# A helical minibinder against phosphoenolpyruvate–glycerone phosphotransferase

The surface this binder covered on the *Caldanaerobius* phosphoenolpyruvate–glycerone phosphotransferase was mostly helical, a stretch of nonpolar side chains bordered by charged ones. The 82-residue minibinder laid its first two helices across it.

Target sequence: MVNIVLVSHSKKMAEGLQDLLYDMVKDSVRVVAVGGLEGDSLGTDAGRILNAIEEVYTDDGVVVITDLGSAVVSAQMAINMIEDEKKRNNVRIADCPFLEGAVAAVLEASIRGKIEDVLNAAQQARDYGKIV

Starting binder: SDPELQLQEFVRRVLKRRLKAAKEELKNAGGEEAERLKEKIKLAKEKLIEALIKIIRRKRKLRANGGGDDDEDEEELAEVRQ

Here is the predicted structure of the unmutated complex.
């Protein structure tokens, strides 16, 4: 099962999306929210992202979804900290809208999509209208 | 409009797209990949059915009576179940 890590500069934003996704797929896909810095300030932390990745990692892989491009830097740093090369190559960042991409990704994972299917589903979410 | 209904309509749109894509991929697949795609299609149909049922129930709850706008949803549900 491909699992999902959400990364946002805002802890509340990441956790809110996590709650939304849980309502859709319950326990069939593990979704971990990462966001914010100490004291609810805005930002991202590569160490916390790494911990989330390791918490949900399986040999099917992990897809990381970020809210802003600067969170990509932190996510990539976290991936680079993974010592096992096979595991490191099996953690991927999706280039997609945060909300729509996460919904598409978790639904594809829940129907047992492979990591490339999950990435493609997330990226294709750019084609959906803005319903928020 | 209703946030729960909007959410389930978005889920429906996503699953219909994934189901269509999986069916298209199956046309050119054989062996283990074909069996994997058949299982994926089964799971996508199950989740799409679940979403359609939620949409139908929510629309009925939002109206004074249960008639009207869910006729197209009922037709799609029947189609997916076949």
């Amino acid at each position: 099962m491909v699992n999902i890590v959400l990364v946002s500069h805002s802890k509340k934003m990441a956790e809110g999306l996590q709650d939304l996704l849980y309502d859709m797929v319950k326990d069939s896909v593990r979704v971990v929210a990462v966001g914010g810095l100490e004291g609810d300030s805005l930002g991202t932390d590569a160490g916390r992202i790494l911990n989330a990745i390791e918490e949900v990692y399986t040999d099917d892989g992990v897809v990381v979804i970020t809210d802003l491009g600067s969170a990509v830097v932190s996510a990539q740093m976290a991936i680079n900290m993974i010592e096992d090369e096979k595991k490191r190559n099996n953690v991927r960042i999706a280039d997609c809208p945060f909300l729509e991409g996460a919904v598409a990704a978790v639904l594809e994972a829940s129907i047992r999509g492979k990591i490339e299917d999950v990435l493609n589903a997330a990226q294709q979410a750019r084609d959906y209208g803005k319903i928020v | 409009s209703d946030p729960e209904l909007q959410l389930q309509e978005f889920v429906r749109r996503v699953l219909k797209r994934r189901l269509k894509a999986a069916k298209e991929e199956l046309k050119n697949a054989g062996g283990e990949e074909a069996e994997r795609l058949k299982e994926k299609i089964k799971l996508a149909k199950e989740k799409l059915i679940e979403a359609l049922i939620k949409i139908i129930r929510r629309k009925r709850k939002l109206r004074a009576n249960g008639g009207g706008d869910d006729d197209e949803d009922e037709e799609e549900l029947a189609e997916v179940r076949q």

All structures and outcomes here were computed, with each substitution's effect inferred from a predicted complex and never measured.

Binder helix 1 ran from the target's Leu20 and Met24, past Leu107, to Gln124 and Tyr128. Helix 2 crossed target Ile111 and the loop carrying Arg112 and Lys114. Each candidate was made from the working design, the best so far, and compared with it. Substitutions always refer to the binder.

## 1. Arg13→Lys, Leu15→Val and Arg17→Val

In helix 1, Arg13 grazed target Tyr128 and Gly129, Leu15 brushed Leu107, and Arg17 lay against Tyr128 while hydrogen-bonding to the Gln124 backbone. The predicted outcome was no real change in binding, and the starting sequence remained the working design.

Lys13 settled against target Tyr128 and Val15 against Leu107, while Val17 hardly reached the target. Either Arg17's hydrogen bond was worth little or the new contacts offset it.

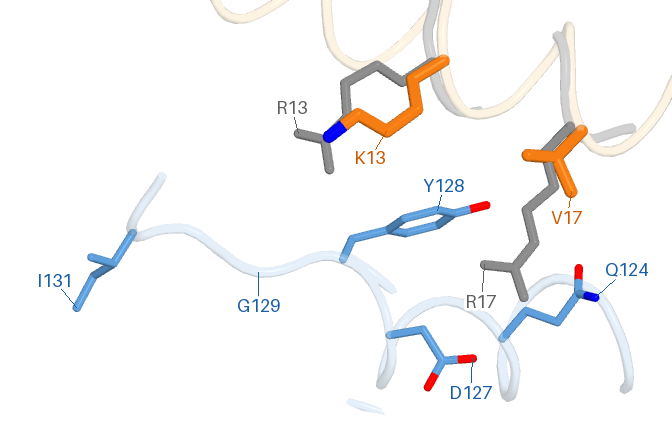
Arg17→Val and Arg13→Lys near target Gln124, Asp127 and Tyr128, with old side chains gray, new ones orange and target residues blue. Throughout, dashed lines are the polar contacts of just the one model drawn; only those that persist from model to model count as bonds in the text.

## 2. Leu7→Tyr and Phe10→Asp

Leu7 rested on target Leu20 and Met24, and Phe10, a turn along helix 1, on Glu100, Val103 and Tyr128. Carrying both substitutions, the binder was severely impaired in predicted binding, and they were dropped.

The complex could not be modelled reliably. Exchanging an aromatic ring for a carboxylate beside target Glu100 was a plausible cause, though Tyr7 may have contributed.

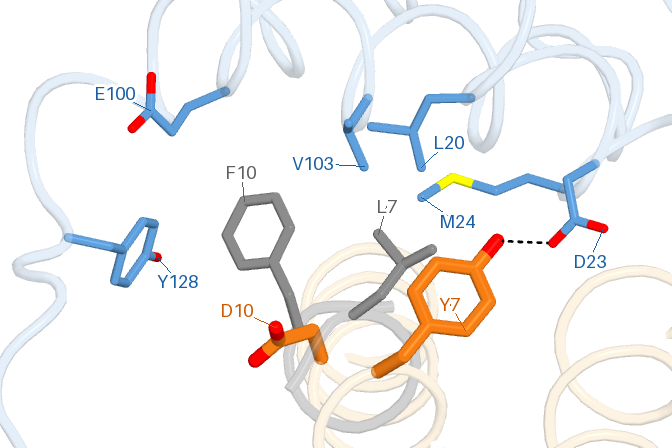
Leu7→Tyr and Phe10→Asp with target Leu20, Met24, Glu100, Val103 and Tyr128.

## 3. Leu7→Phe and Leu43→Asn

Leu7 covered target Leu20 and Met24, while Leu43, in helix 2, leaned on Ile111 and Arg112. In this variant the computed hold on the target was essentially unchanged, and neither substitution was kept.

Phe7 retained the leucine's partners, although binder Val11 lost touch with target Met24. Asn43 stayed against Ile111 and hydrogen-bonded to its backbone, suggesting that this position could take a polar side chain.

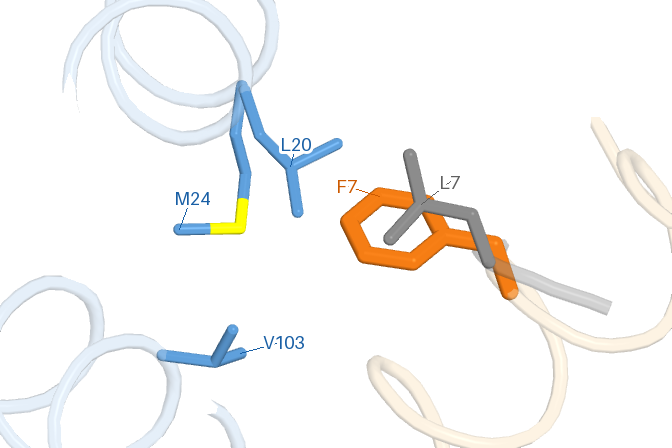
Leu7→Phe beside target Leu20, Met24 and Val103.

## 4. Arg36→Lys and Arg57→Lys

Both positions lay in helix 2. Arg36 formed a salt bridge with target Asp117 but also pressed against the like-charged Lys114, and Arg57 had no steady partner. No appreciable change in binding was predicted, so the working design stood.

Lys36 remained near target Lys114 without the Asp117 bridge, and binder Glu33 lost its pairing with Lys114. These exposed ion pairs apparently contributed little.

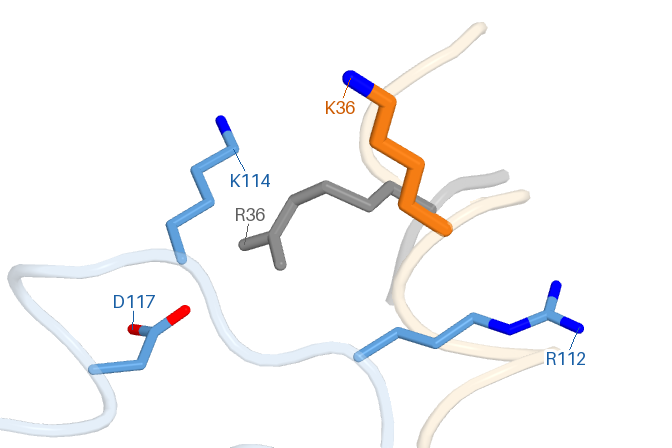
Arg36→Lys near target Arg112, Lys114 and Asp117.

## 5. Phe10→Ala and Arg18→Lys

Phe10 sat against target Glu100, Val103 and Tyr128. Farther along helix 1, Arg18 paired with Glu108, touched Ala121 and hydrogen-bonded to Gln124. With these substitutions, modelled binding was badly impaired, and the candidate was discarded.

Lys18 kept the salt bridge and reached target Ile111. Ala10 made no lasting contact, and binder Val14 and Arg17 both came off Tyr128. The missing ring seemed the likelier cause, since packing loosened around it.

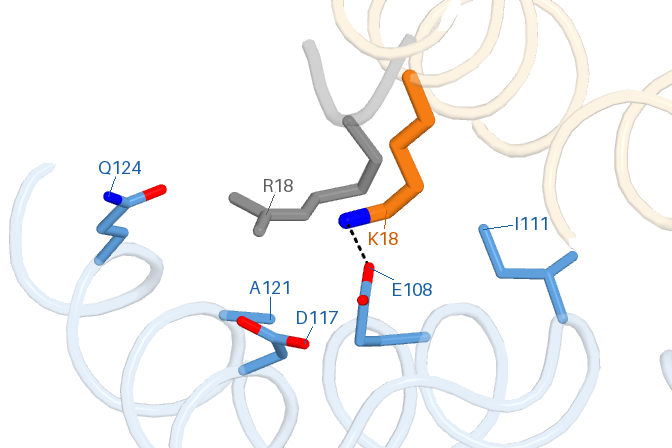
Arg18→Lys among target Glu108, Ile111, Asp117, Ala121 and Gln124.

## 6. Phe10→Ser, Val11→Ala and Arg17→Tyr

On helix 1, Phe10 met target Glu100, Val103 and Tyr128, Val11 spanned Met24 and Leu107, and Arg17 engaged Gln124 and Tyr128. The variant's predicted hold was far weaker, and it was set aside.

Ser10 lost steady contact, Ala11 kept only target Leu107, and Tyr17 merely skimmed the surface. Since valine had been tolerated at 17, the loss of nonpolar bulk at 10 and 11 was the more probable explanation.

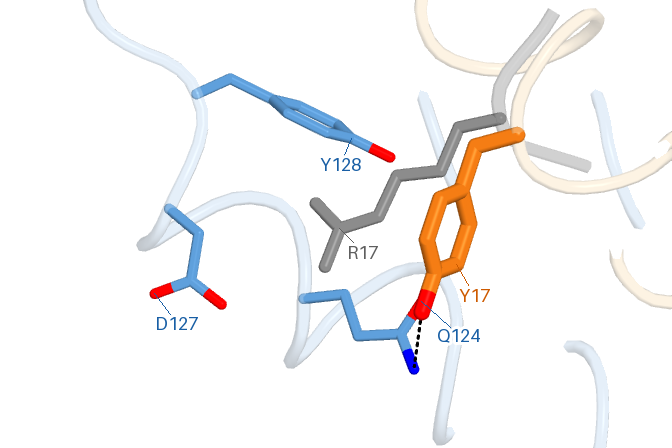
Arg17→Tyr near target Gln124, Asp127 and Tyr128.

## 7. Lys47→Leu and Glu75→Ala

Lys47, in helix 2, lay across target Ser110 and Ile111, while Glu75, in helix 3, had no regular target contact. The computed outcome was binding much as before, and the working design was retained.

Leu47 only brushed target Leu107, Ser110 and Ile111, and Ala75 stayed clear. Helix 1 shed some packing, including binder Leu7 on target Met24. A positive charge at 47 did not appear necessary.

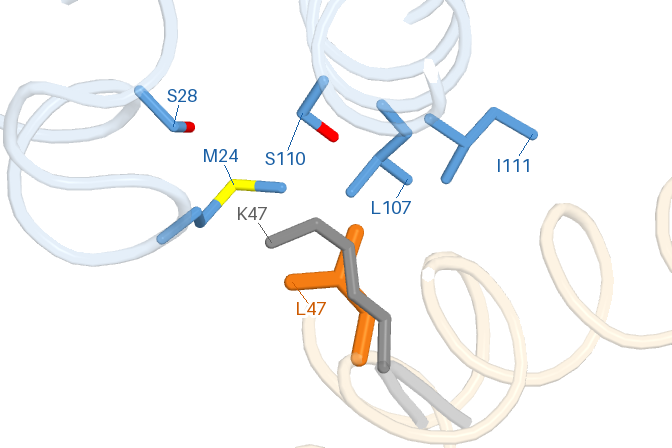
Lys47→Leu with target Met24, Ser28, Leu107, Ser110 and Ile111.

## 8. Leu7→Ile, Arg17→Leu and Arg36→Trp

Leu7 contacted target Leu20 and Met24, Arg17 met Gln124 and Tyr128, and Arg36 lay by Lys114 while bridging to Asp117. Carrying all three, the binder was impaired in predicted binding and was not taken forward.

Ile7 held target Leu20 but not Met24, and Leu17 kept only Tyr128. Trp36 lay on Arg112 and Lys114, hydrogen-bonding to the Arg112 backbone. Most of the lost interactions had also vanished in neutral candidates, so the contacts gave no clear explanation.

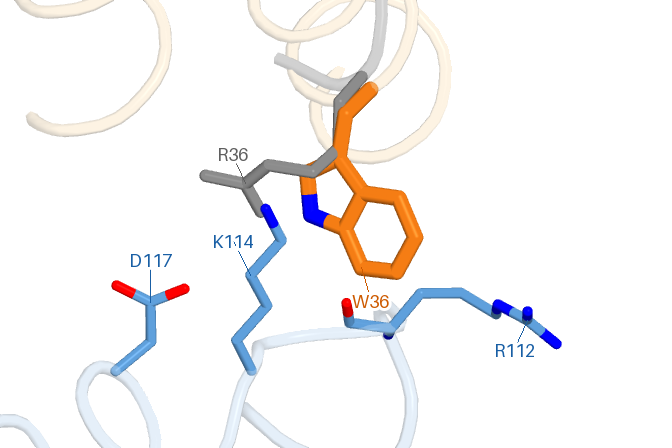
Arg36→Trp beside target Arg112, Lys114 and Asp117.

## 9. Leu7→Phe and Ala44→Val

Leu7 lay on target Leu20 and Met24, and Ala44, in helix 2, faced Ile111. The variant's modelled hold was about the same, leaving the working design in place.

Phe7 now reached target Val103 as well, and Val44 stayed on Ile111. Both sites seemed to have room for more nonpolar bulk without clearly rewarding it.

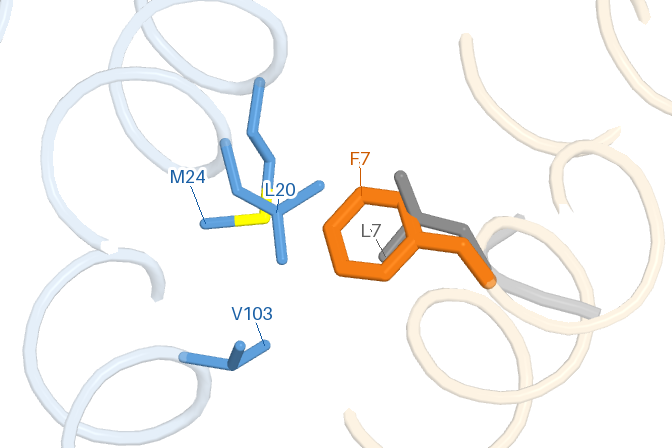
Leu7→Phe against target Leu20, Met24 and Val103.

## 10. Ala21→Ile, Leu52→Val and Asp70→Ser

Ala21 in helix 1, Leu52 in helix 2 and Asp70 in a loop all lacked steady target contacts. The predicted outcome was a gain in binding, and this candidate became the working design.

Ile21 just grazed target Gln124, Val52 and Ser70 remained out of contact, and binder Arg18 gained a hydrogen bond to the Asp117 backbone. These modest changes hardly explained the gain. An effect on the binder's own helix packing was possible, but no single substitution could be credited.

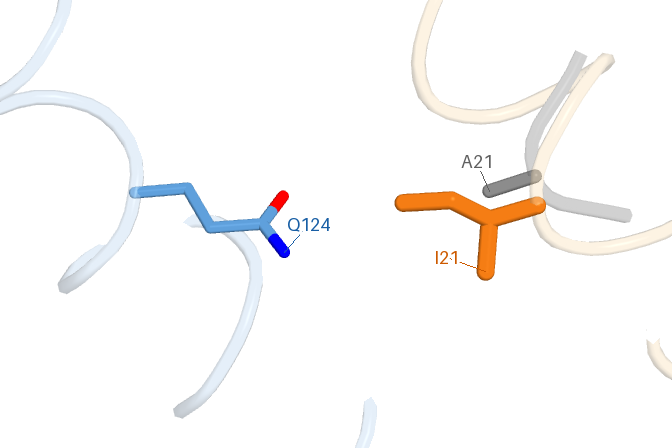
Ala21→Ile next to target Gln124.

## 11. Arg18→Pro and Lys47→Ala

Arg18 engaged target Glu108, Asp117, Ala121 and Gln124, and Lys47 rested on Ser110 and Ile111. With this pair, computed binding was impaired, and both were rejected.

Pro18 touched only target Ile111, which Ala47 scarcely reached. Well along the helix, binder Leu7 left target Leu20 and Met24, and Val11 also left Met24. Proline cannot donate a backbone hydrogen bond, so it may have distorted helix 1 and lifted that end.

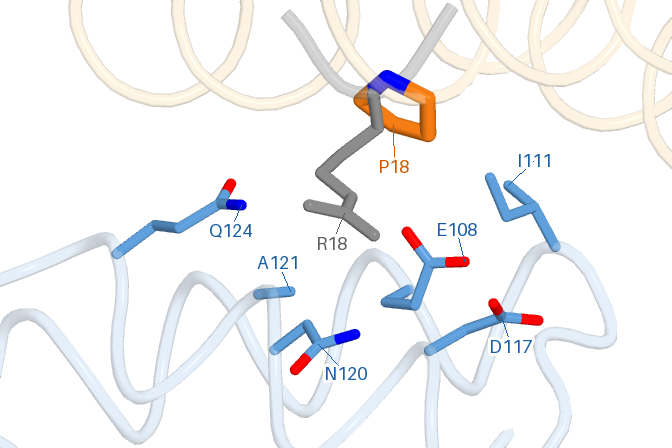
Arg18→Pro among target Glu108, Ile111, Asp117, Ala121 and Gln124.

## 12. Arg36→Tyr, Lys40→Glu and Leu43→Phe

Along helix 2, Arg36 met target Lys114 and Asp117, and Leu43 met Ile111 and Arg112. Between them, Lys40 lay on Ile111 and formed salt bridges with Glu108 and Asp117. The variant's predicted hold was much weaker, and it was abandoned.

No dependable binding arrangement emerged. Glu40 would have put a negative charge between the target's carboxylates, a likely source of repulsion, though the new aromatic rings could also have interfered.

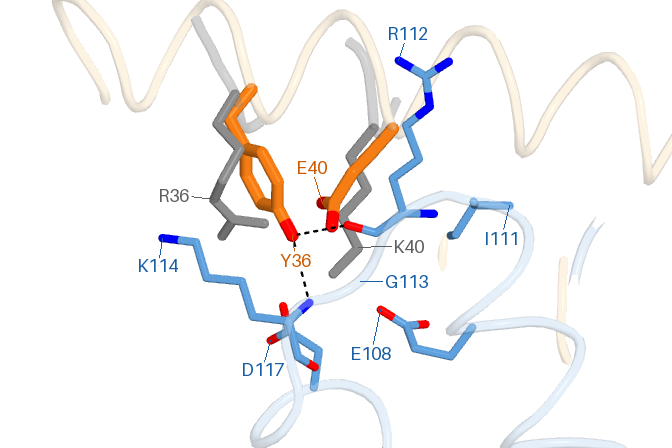
Lys40→Glu and Arg36→Tyr with target Glu108, Ile111, Arg112, Lys114 and Asp117.

## 13. Leu7→Asn and Leu15→Pro

Leu7 sat on target Leu20 and Met24, and Leu15 by now rested on Leu107. The computed outcome was a large loss of binding, so the working design was unaltered.

The binder's placement was too uncertain to assign contacts. Asparagine offered a polar amide to a greasy patch, and proline threatened the middle of helix 1. Either might have sufficed.

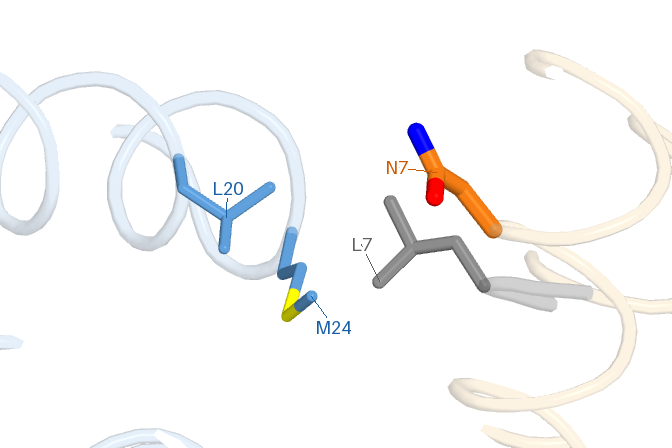
Leu7→Asn beside target Leu20 and Met24.

## 14. Arg17→His, Arg36→Asp and Lys47→Gln

In the working design, Arg17 paired with target Asp127 and lay on Tyr128, Arg36 met Lys114 and Asp117, and Lys47 crossed Ser110 and Ile111. Carrying these substitutions, the binder was greatly impaired in modelled binding, and none was adopted.

His17 and Gln47 made only glancing contact, and Asp36 made none that persisted. Binder Arg18 also lost target Asp117, Ala121 and Gln124. The damage may have been cumulative, as each substitution removed a long basic side chain from the interface.

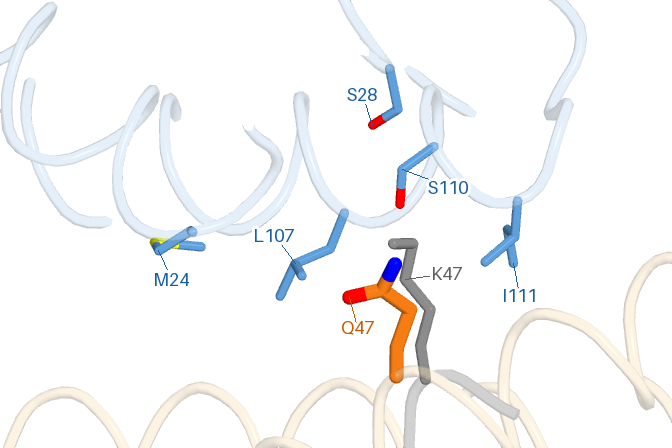
Lys47→Gln near target Met24, Ser28, Leu107, Ser110 and Ile111.

## 15. Leu15→Asp and Ala44→Val

Leu15 contacted target Leu107, and Ala44 contacted Ile111. In this variant the expected hold on the target fell sharply, and the pair was discarded.

The prediction gave no trustworthy complex. Val44 had been tolerated in candidate 9, on the starting sequence, which pointed to Asp15. A carboxylate against target Leu107 would probably be costly to strip of water.

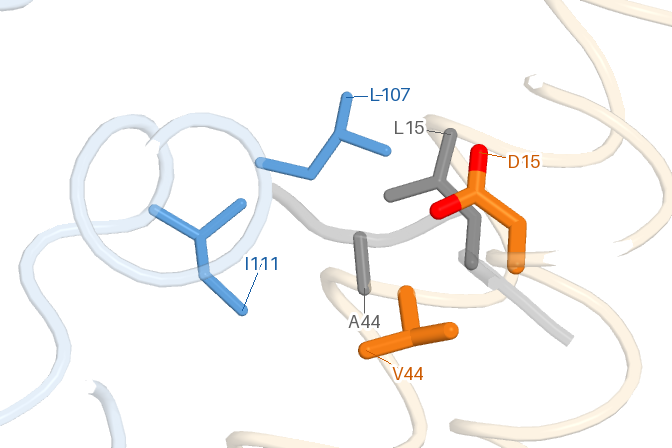
Leu15→Asp and Ala44→Val with target Leu107 and Ile111.

## 16. Arg18→Leu and Arg60→Ala

Arg18 paired with target Glu108, touched Ala121, and hydrogen-bonded to Gln124 and the Asp117 backbone. Arg60, in helix 2, had no steady partner. Stronger binding was the predicted outcome, and both substitutions entered the working design.

Leu18 gave up the polar interactions and nestled against target Leu107, Glu108 and Ile111, while Ala60 stayed out of contact. Leucine probably helped by covering nonpolar surface between the patches held by the two helices while, unlike proline, preserving the helical backbone. Its effect was not separated from that of Ala60.

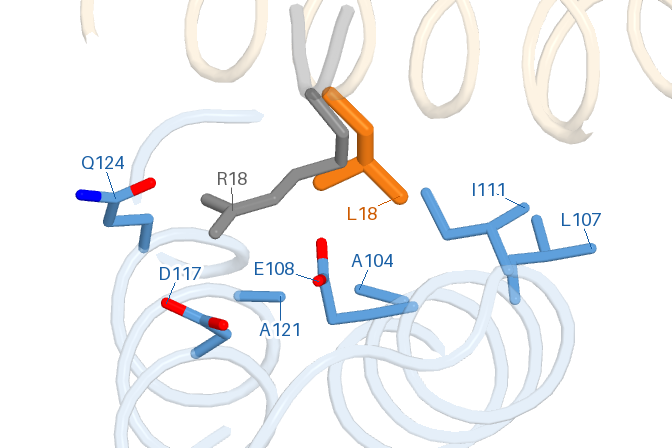
Arg18→Leu among target Ala104, Leu107, Glu108, Ile111 and Asp117.

## 17. Arg36→Glu and Lys40→Pro

Arg36 still pressed against target Lys114 but no longer bridged to Asp117. Lys40 linked Glu108 and Asp117 and lay on Ile111. With these changes the binder was impaired in predicted binding, and they were not kept.

Glu36 formed a salt bridge with target Lys114, while binder Glu33 lost its own. Pro40 touched only Arg112, and binder Leu18 slipped off target Ile111. Losing the lysine's bridges, perhaps with a bend in helix 2, seemed to outweigh any relief of repulsion at 36.

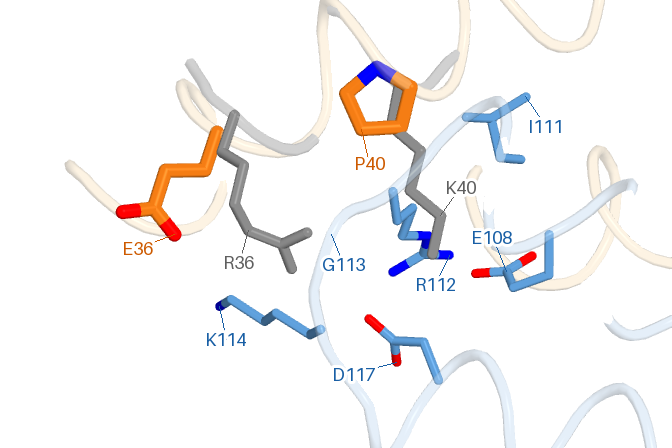
Lys40→Pro and Arg36→Glu with target Glu108, Ile111, Arg112, Lys114 and Asp117.

## 18. Arg17→Asp, Glu33→Gly and Lys47→Arg

Arg17 engaged target Gln124, Asp127 and Tyr128. In helix 2, Glu33 paired with target Lys114, and Lys47 lay on Ser110 and Ile111. The variant's computed hold was effectively unchanged, and the working design stayed.

Asp17 hydrogen-bonded to target Tyr128, and Gly33 lost contact. Arg47 kept the lysine's packing, reached target Val25, and hydrogen-bonded to Ser28, Ser110 and the Met24 backbone. Either these gains balanced the losses, or the salt bridges at 17 and 33 mattered little.

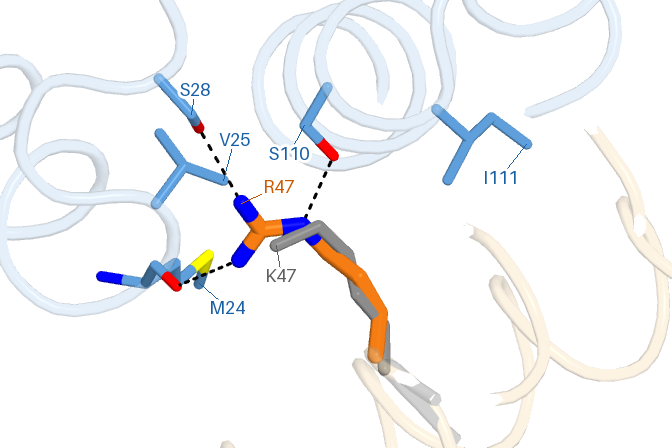
Lys47→Arg among target Met24, Val25, Ser28, Ser110 and Ile111.

## 19. Arg17→Gln, Glu33→Leu and Lys40→Leu

Arg17 met target Gln124, Asp127 and Tyr128, Glu33 paired with Lys114, and Lys40 bridged Glu108 and Asp117 beside Ile111. The predicted outcome was a severe loss of binding, and the candidate was dropped.

The binder could not be placed with confidence. Positions 17 and 33 had just tolerated drastic changes, so suspicion fell on Leu40, which could not compensate the target's acidic pair.

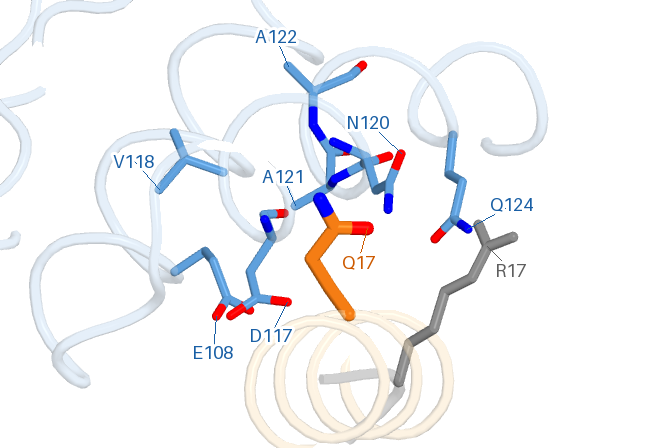
Arg17→Gln, laid onto the working design's pose, near target Asn120, Ala121 and Gln124.

## What the target wants from a binder

Candidate 16 was the best design overall. It carried Arg18→Leu, Ala21→Ile, Leu52→Val, Arg60→Ala and Asp70→Ser, and was predicted, with a confidently modelled interface, to bind far better than the starting design.

Final binder: SDPELQLQEFVRRVLKRLLKIAKEELKNAGGEEAERLKEKIKLAKEKLIEAVIKIIRRKAKLRANGGGDSDEDEEELAEVRQ

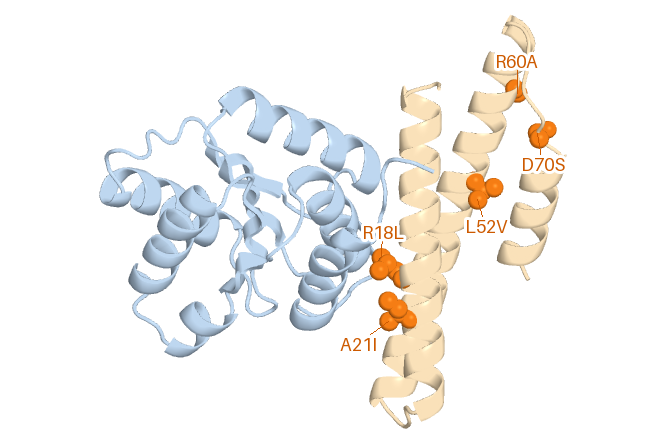
The final complex, with the target pale blue, the binder pale orange and side chains that differ from the start as orange spheres.

The predictions favored a continuous nonpolar face on binder helix 1. That meant leucine or phenylalanine at 7 for target Leu20 and Met24, and phenylalanine at 10 against Val103 and Tyr128. Aliphatic residues at 11, 14 and 15 gathered around target Leu107, and leucine at 18 extended the face to Ile111.

On helix 2 they favored Lys40, paired with target Glu108 and Asp117, and alanine or valine at 44 against Ile111. Every candidate that replaced Phe10 or Lys40 lost predicted binding, although neither was ever changed alone. Binder positions 17, 33, 43 and 47 were more forgiving, while at 36 only arginine or lysine appeared in candidates that held their ground.

The predictions argued against small or polar residues at 10, charge at 15, loss of the positive charge at 40, and proline within either contacting helix.